The starting design is a nanobody modelled against yeast transcription initiation factor TFIID subunit 14.

Target sequence: SVKGSVDLEKLAFGLTKLNEDDLVGVVQMVTDNKTPEMNVTNNVEEGEFIIDLYSLPEGLLKSLWDYVKKNT

Starting nanobody: QVQLQESGGGLVQAGGSLRLSCAASERLDSDYSVGWFRQAPGREREFLAQISISDGKTYYAESVKDRTTISRDNAKNTVYLEMNNLNADDTGIYFCAAREVKFDGKLILRYYWGQGTQVTVSS

Modelled complex:
């Protein structure tokens, strides 16, 4: 699906291919810009980080997409 | 659940080399990358190298890339780290980690860590 000119499936695929440093950058970007409307879970005890991409603001999605294109 | 076991640590002379192994308890599918990290006393854990299970693509931390190799033996579910020209700053606990990143309606990132193996470089 698409949100704010960003193809979420392509974004997700790109995110799965990031190297370690760039993935950490994504996690930091999401965390630093977290709002109450975003559905993001950081389950430290289970060692997992879960993002509902559709719940992210369009501006953040665009930033993530630009980041993925630059680093893949 | 993936379990990882590192081996190959110990005492190494300065200028020497190390070769560490990371054995996975089960075959890792294409959603995984395996990385090596280390932690020196009093310092934060440091990324060293990773290899993607899906395509074998490698990525190295800039600080060690000129003397480090990560490789994989798919038949044995084992990933290796080789590092040459060791010095005292390389002393620390070395960890392997399997990183799973998948999309299943949501993006899911998960790490599974080994117990660590001590490497000590004598001067």
């Amino acid at each position: 699906s698409v949100k704010g000119s960003v193809d979420l499936e392509k974004l997700a695929f790109g995110l799965t291919k990031l190297n370690e440093d760039d993935l950490v950058g994504v996690v930091q970007m999401v965390t630093d810009n977290k709002t109450p409307e975003m559905n993001v879970t950081n389950n430290v005890e289970e060692g997992e980080f879960i993002i509902d991409l559709y719940s992210l603001p369009e501006g953040l999605l665009k930033s993530l997409w630009d980041y993925v294109k630059k680093n893949t | 659940q993936v379990q990882l076991q590192e081996s190959g640590g110990g005492l190494v002379q300065a200028g020497g080399s190390l070769r560490l192994s990371c054995a996975a308890s089960e075959r890792l599918d294409s959603d995984y990358s395996v990385g090596w990290f280390r932690q020196a006393p009093g310092r934060e854990r440091e990324f060293l190298a990773q290899i993607s299970i899906s395509d074998g693509k490698t990525y190295y931390a800039e600080s060690v890339k000129d003397r480090t190799t990560i490789s994989r033996d798919n038949a044995k579910n084992t990933v290796y780290l080789e590092m040459n020209n060791l010095n005292a700053d390389d002393t620390g606990i070395y960890f392997c980690a399997a990183r799973e990143v998948k999309f299943d309606g949501k993006l899911i990132l998960r790490y599974y860590w080994g117990q660590g193996t001590q490497v000590t470089v004598s001067s």

Numbering runs sequentially along each chain, not by an antibody scheme. Every structure and outcome here comes from prediction, not from experiment.

The nanobody's CDR3 lies along a target strand, with Leu107, Leu109 and Tyr111 making backbone hydrogen bonds to target Ile51, Phe49 and Gly47. Its Arg99, Tyr111, Gln50, Phe37 and Phe47 surround target Glu20, while Tyr59 in CDR2 hydrogen-bonds to target Asp21. This design is the first baseline, the best so far, on which each mutant is built.

## Positions 106 and 108

The first mutant combines Lys106→Asn and Ile108→Phe, and ranks far lower. Asn106 still touches target Ile50 and Asp52, and Phe108 still meets Ile50, so the contacts do not explain the drop. Removing a positive charge near Asp52 may contribute.

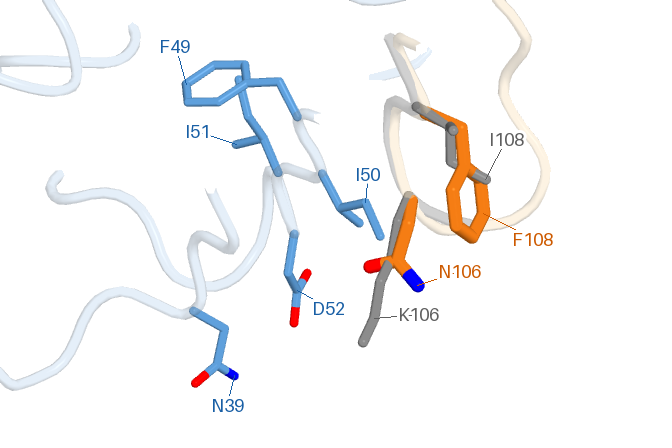
Lys106→Asn and Ile108→Phe near target Ile50 and Asp52, with old side chains gray, new ones orange and target residues blue. Here and below, any dashes link polar atoms that lie close in one sampled model; the discussion ignores those that don't recur across predictions.

## Positions 99, 101 and 106

With Arg99→Ile, Val101→Thr and Lys106→Asp, computed binding goes down sharply. The mutant cannot be placed reliably, so explanations rest on the old contacts. Isoleucine cannot reproduce Arg99's salt bridge to target Glu20, threonine adds polarity beside target Thr16, and aspartate could repel target Asp52.

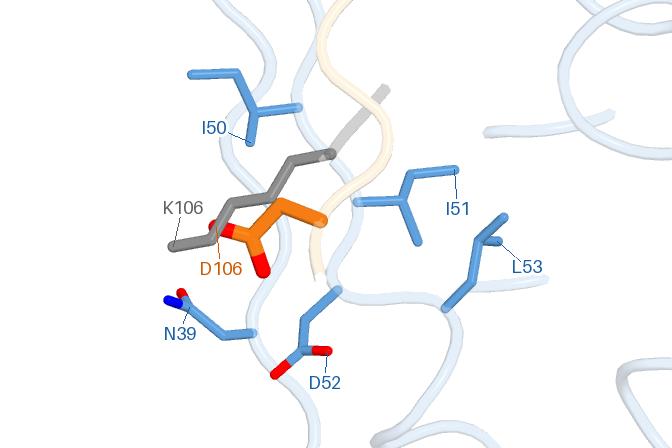
Lys106→Asp near target Ile50 and Asp52.

## Positions 107 and 111

Leu107→Ile with Tyr111→Leu is computed to be strongly unfavorable, and the binding mode becomes uncertain. Leucine lacks the hydroxyl Tyr111 offers target Glu20, and isoleucine's different branching may fit poorly against target Leu15 and Ile51. Either could be responsible.

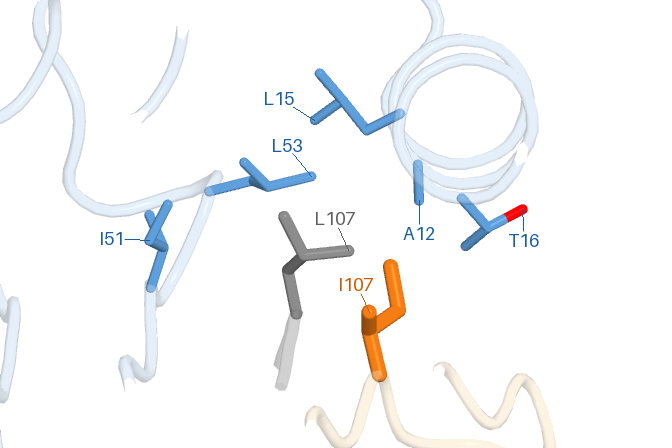
Leu107→Ile, laid onto the baseline's pose, near target Leu15 and Ile51.

## Positions 59 and 99

Tyr59→Gln and Arg99→Leu together rank far lower, with no dependable placement. In the baseline, Tyr59 hydrogen-bonds to target Asp21 and Arg99 pairs with Glu20, so the mutant probably disturbs recognition of both neighboring acids.

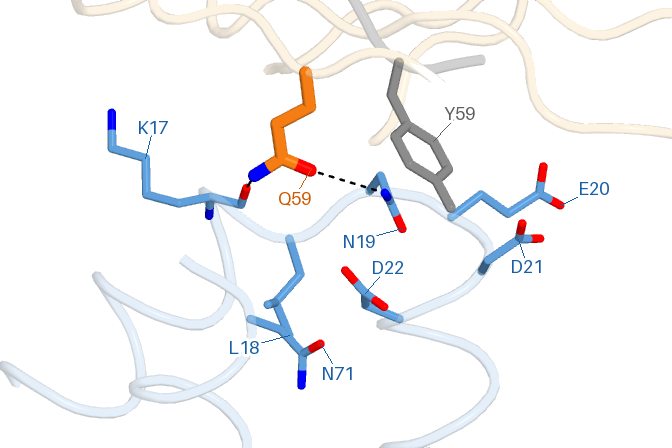
Tyr59→Gln beside target Asn19, Glu20 and Asp21.

## Positions 109 and 111

After Leu109→Val and Tyr111→His, the modelled interface deteriorates. Valine keeps the backbone bond to target Phe49 but loses side-chain contact with Phe49 and Leu23, suggesting it is too short. His111 retains tyrosine's contacts, although nanobody Tyr59 loses target Asp21. New hydrogen bonds to the backbone of target Thr16 and Lys17 do not make up the difference.

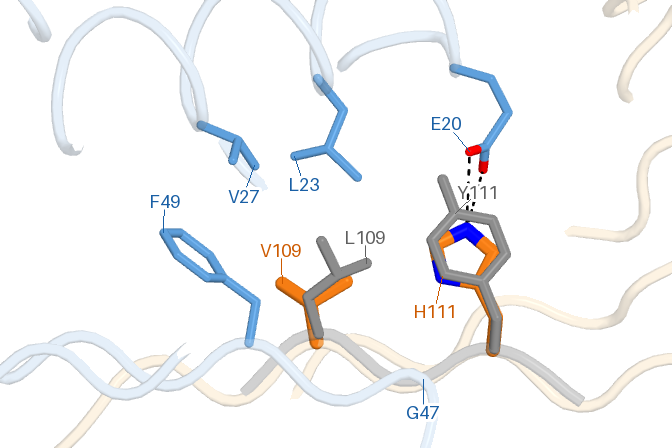
Leu109→Val and Tyr111→His near target Glu20, Leu23 and Phe49.

## Positions 57 and 108

Lys57→Arg plus Ile108→Arg ranks higher and becomes the baseline. Arg108 preserves the contact with target Ile50 and adds a salt bridge to Glu48, while nanobody Arg110 shifts its own bridge from target Glu48 to Glu46. Extra positive charge plausibly suits this acidic stretch. Position 57 has no steady target contact before or after, though its contribution cannot be separated.

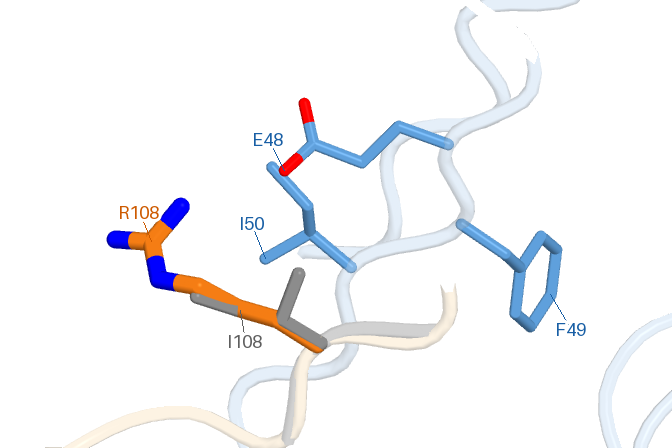
Ile108→Arg beside target Glu48, Phe49 and Ile50.

## Positions 54 and 110

Computed binding falls steeply with Ser54→Asn and Arg110→Gly, and the pose is left unresolved. Ser54 only grazes target Lys17 in the baseline, whereas Arg110 bridges to target Glu46 and rests against Glu48. Glycine is the likelier cause, since it removes that side chain and may loosen the paired strand.

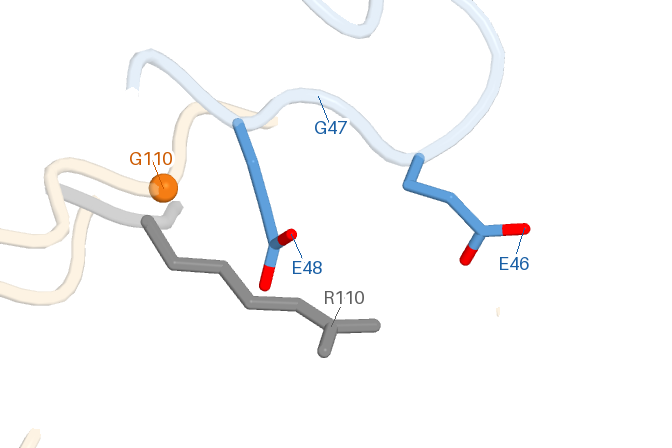
Arg110→Gly near target Glu46, Gly47 and Glu48.

## Positions 108 and 111

The mutant carrying Arg108→Met and Tyr111→His ranks far lower. Methionine keeps the contact with target Ile50 but cannot form the salt bridge to Glu48, which nanobody Arg110 takes up. Histidine again preserves the local contacts, and again Tyr59 loses its hydrogen bond to target Asp21, hinting at an indirect cost.

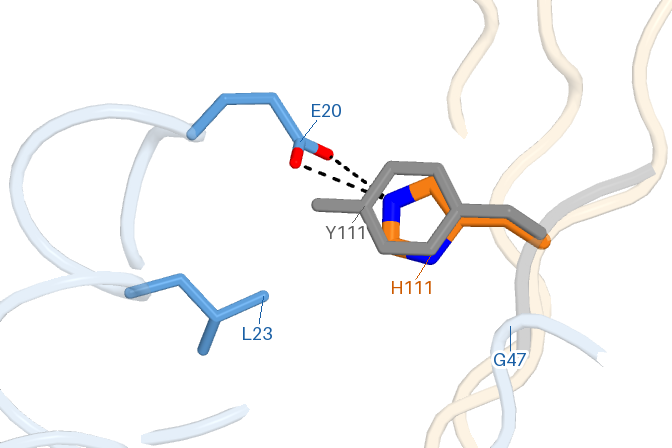
Tyr111→His near target Glu20, Leu23 and Gly47.

## Positions 59 and 99

Pairing Tyr59→Phe with Arg99→Leu makes the modelled interface deteriorate severely. Phe59 still touches target Asn19 but, lacking a hydroxyl, loses Asp21. Leu99 still touches target Leu23 but gives up the Glu20 salt bridge and the hydrogen bond to Leu18's backbone. Nonpolar contact alone appears insufficient here.

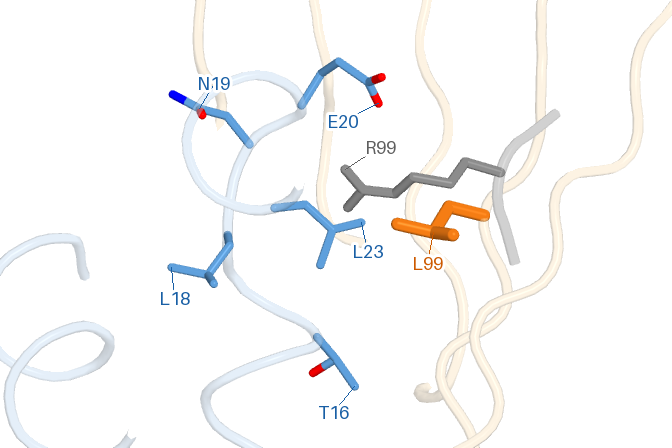
Arg99→Leu among target Leu18, Glu20 and Leu23.

## Positions 59 and 108

Tyr59→Gly with Arg108→Lys is computed to be highly unfavorable. Glycine abandons target Asn19 and Asp21, although nanobody Phe47 now touches Asp21. Lys108 stays against target Ile50 but forms no bridge to Glu48, so keeping the charge does not guarantee keeping the interaction.

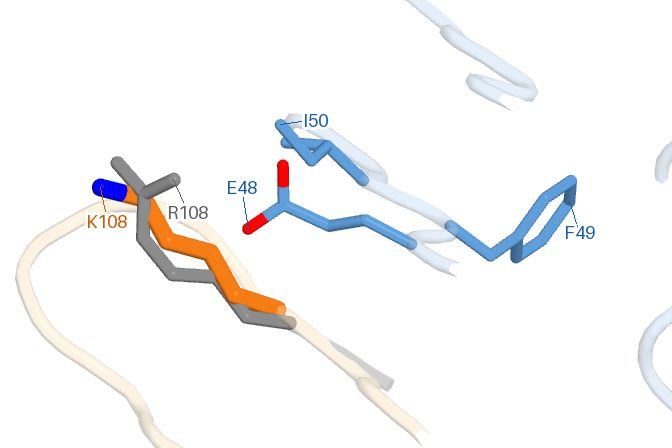
Arg108→Lys beside target Glu48 and Ile50.

## Positions 52 and 103

With Ser52→Ala and Phe103→Tyr, the modelled interface improves, and both replacements are carried forward. Tyr103 keeps the contact with target Ala12 and also reaches Leu53, perhaps because it is slightly longer. Position 52 makes no steady target contact either way, but nearby Arg57 gains a hydrogen bond to the backbone of target Lys17. Either replacement may contribute.

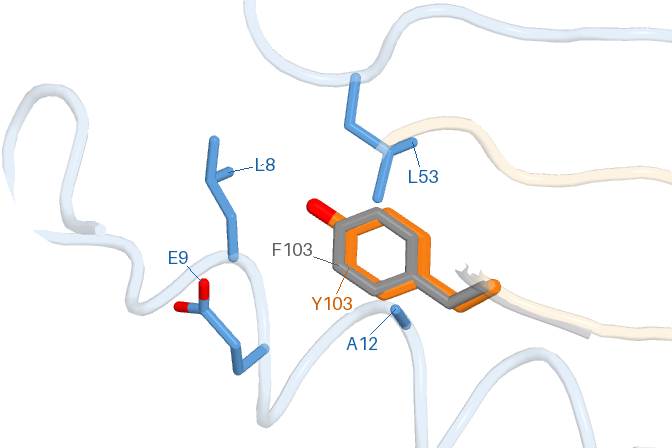
Phe103→Tyr near target Glu9, Ala12 and Leu53.

## Positions 107 and 108

Leu107→Phe and Arg108→Ile send computed binding down. The ring at 107 adds target Leu23 and Leu53 to Leu15 and Ile51, but nanobody Tyr103 loses Leu53 and Arg110 loses a hydrogen bond to target Glu46's backbone. Ile108 touches target Ile50, as arginine does. Arg108 shows no steady salt bridge in this baseline, yet its charge may still help near the target's acids.

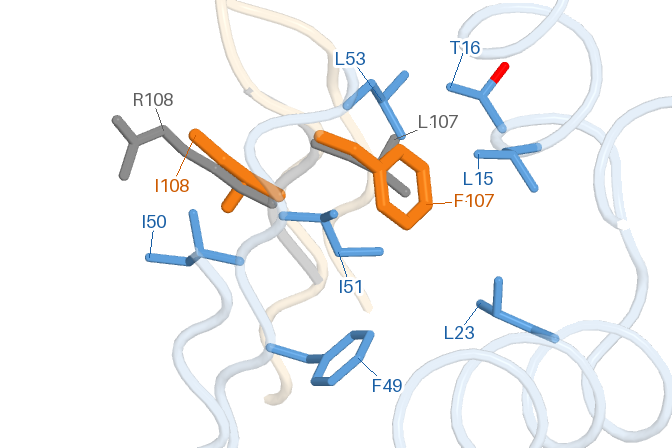
Leu107→Phe and Arg108→Ile near target Leu15, Leu23, Ile50 and Leu53.

## Positions 101 and 107

Val101→Ala with Leu107→Phe ranks about level with the baseline and is not kept. Alanine still touches target Thr16, Phe107 gains Thr16, Leu23 and Leu53, and Tyr103 reaches target Glu9. Broader contact brings no net predicted gain. Still, the ring is tolerated here, which casts suspicion on Arg108→Ile in the previous mutant.

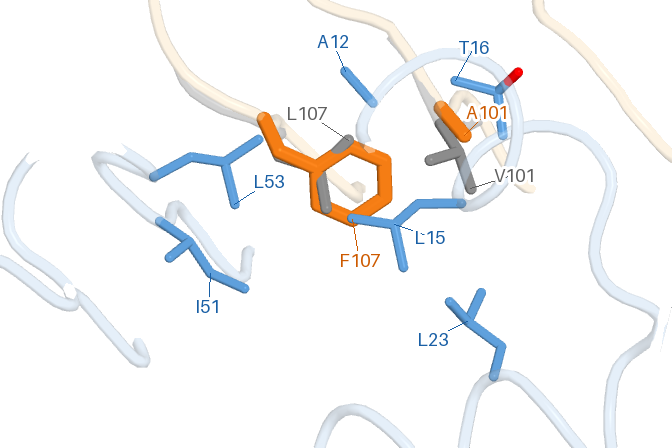
Val101→Ala and Leu107→Phe near target Leu15, Thr16 and Ile51.

## Positions 32, 107 and 108

Tyr32→Phe, Leu107→Phe and Arg108→Ile are jointly computed to be unfavorable. Neither residue at CDR1 position 32 touches the target steadily. Phe107 again reaches target Leu23 and Leu53, and Arg110 again loses its hydrogen bond to target Glu46's backbone, consistent with a cost to removing Arg108.

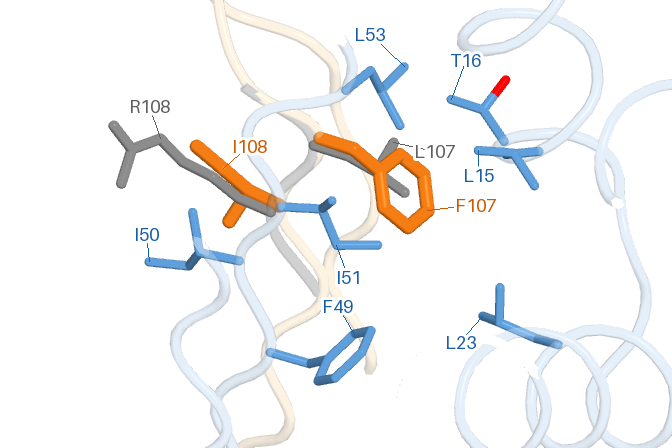
Leu107→Phe and Arg108→Ile beside target Leu15, Ile50 and Ile51.

## Positions 33, 101 and 107

Computed binding goes up with Ser33→Thr, Val101→Ala and Leu107→Phe, making this mutant the baseline. Ala101 stays against target Thr16, while Phe107 touches Leu15 and Thr16 and keeps only its backbone bond to Ile51. Nanobody Gln50 gains a hydrogen bond to target Asn19, as Arg57 loses its bond to Lys17 and contacts with Glu20 and Asp21 thin out.

The replacements at 101 and 107 were neutral without Ser33→Thr, so threonine makes the difference in this setting. It has no steady target contact and may act by supporting the binding loops.

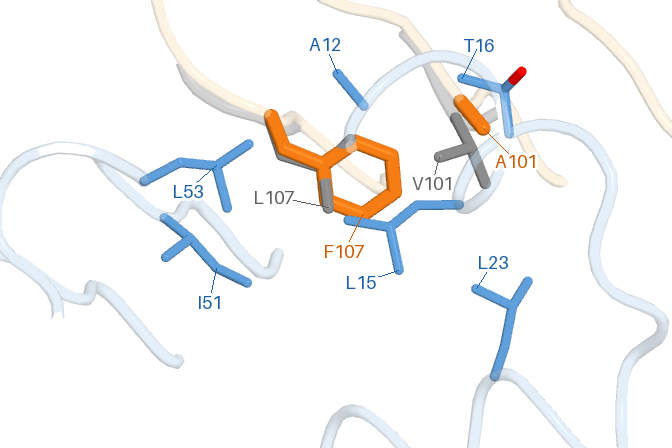
Val101→Ala and Leu107→Phe beside target Leu15 and Thr16.

## Positions 107 and 111

Phe107→Ser together with Tyr111→Asn ranks far lower, and no convincing pose emerges. Small polar residues replace the rings that rest against target Leu15 and Thr16 at one end of the paired strand and Glu20 at the other, probably undermining both ends.

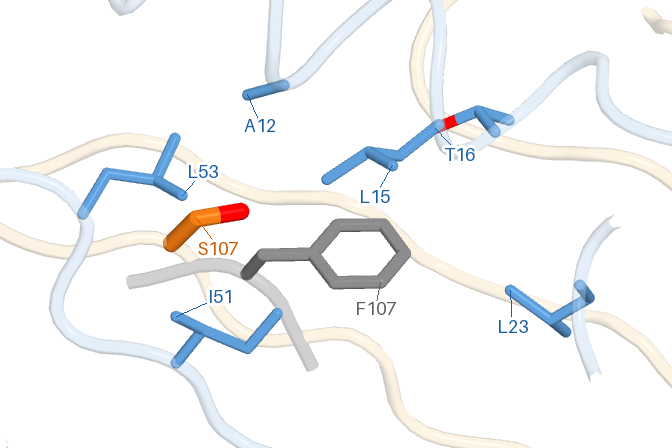
Phe107→Ser near target Leu15, Thr16 and Ile51.

## Positions 99 and 106

The modelled interface deteriorates with Arg99→Gln and Lys106→Tyr. Glutamine hydrogen-bonds to target Glu20 but loses the salt bridge and the contacts with Leu18 and Leu23. Tyr106 adds target Ile51 to Ile50 and Asp52, while nanobody Gln50 loses its bond to target Asn19. The added contact apparently cannot offset these losses and the removal of positive charge.

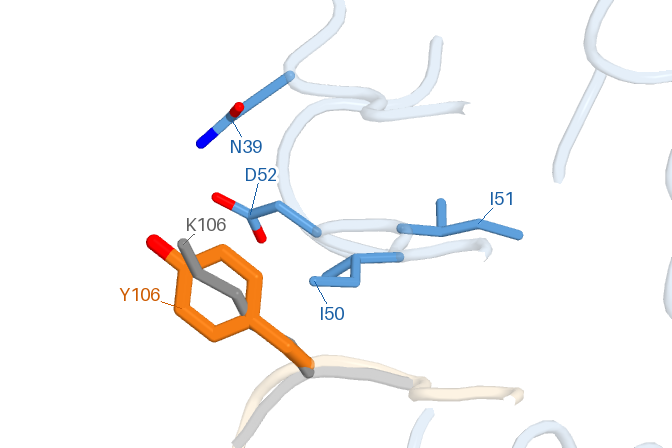
Lys106→Tyr beside target Ile50, Ile51 and Asp52.

## What the target wants

The best design carries Ser33→Thr, Ser52→Ala, Lys57→Arg, Val101→Ala, Phe103→Tyr, Leu107→Phe and Ile108→Arg. It ranks far higher than the start, with a confidently predicted interface.

Final nanobody: QVQLQESGGGLVQAGGSLRLSCAASERLDSDYTVGWFRQAPGREREFLAQIAISDGRTYYAESVKDRTTISRDNAKNTVYLEMNNLNADDTGIYFCAAREAKYDGKFRLRYYWGQGTQVTVSS

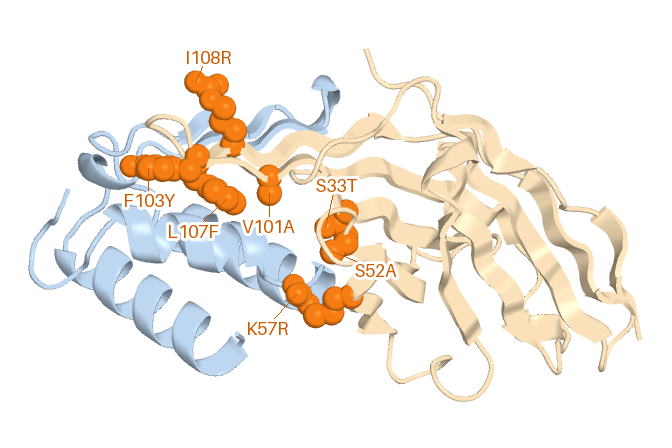
The final complex, with the target pale blue, the nanobody pale orange and side chains that differ from the start as orange spheres.

The predictions favor a CDR3 that pairs with the target strand through the backbone of positions 107, 109 and 111. They favor leucine or phenylalanine at 107 against target Leu15, leucine at 109 against target Leu23 and Phe49, and tyrosine at 103 beside target Ala12. Alanine suffices at 101, accompanied by threonine at 33.

Around target Glu20 and Asp21, they favor Arg99 for charge pairing and Tyr59 and Tyr111 for hydrogen bonding, supported by Gln50, Phe37 and Phe47. Along target Glu46, Glu48 and Asp52, they favor the nanobody's long, positive Arg110, Arg108 and Lys106.

Since replacements came in groups, most single-position preferences are inferences. The predictions argue against removing these positive charges, replacing the tyrosines at 59 and 111, or shrinking the hydrophobic side chains at 107 and 109 below leucine's size.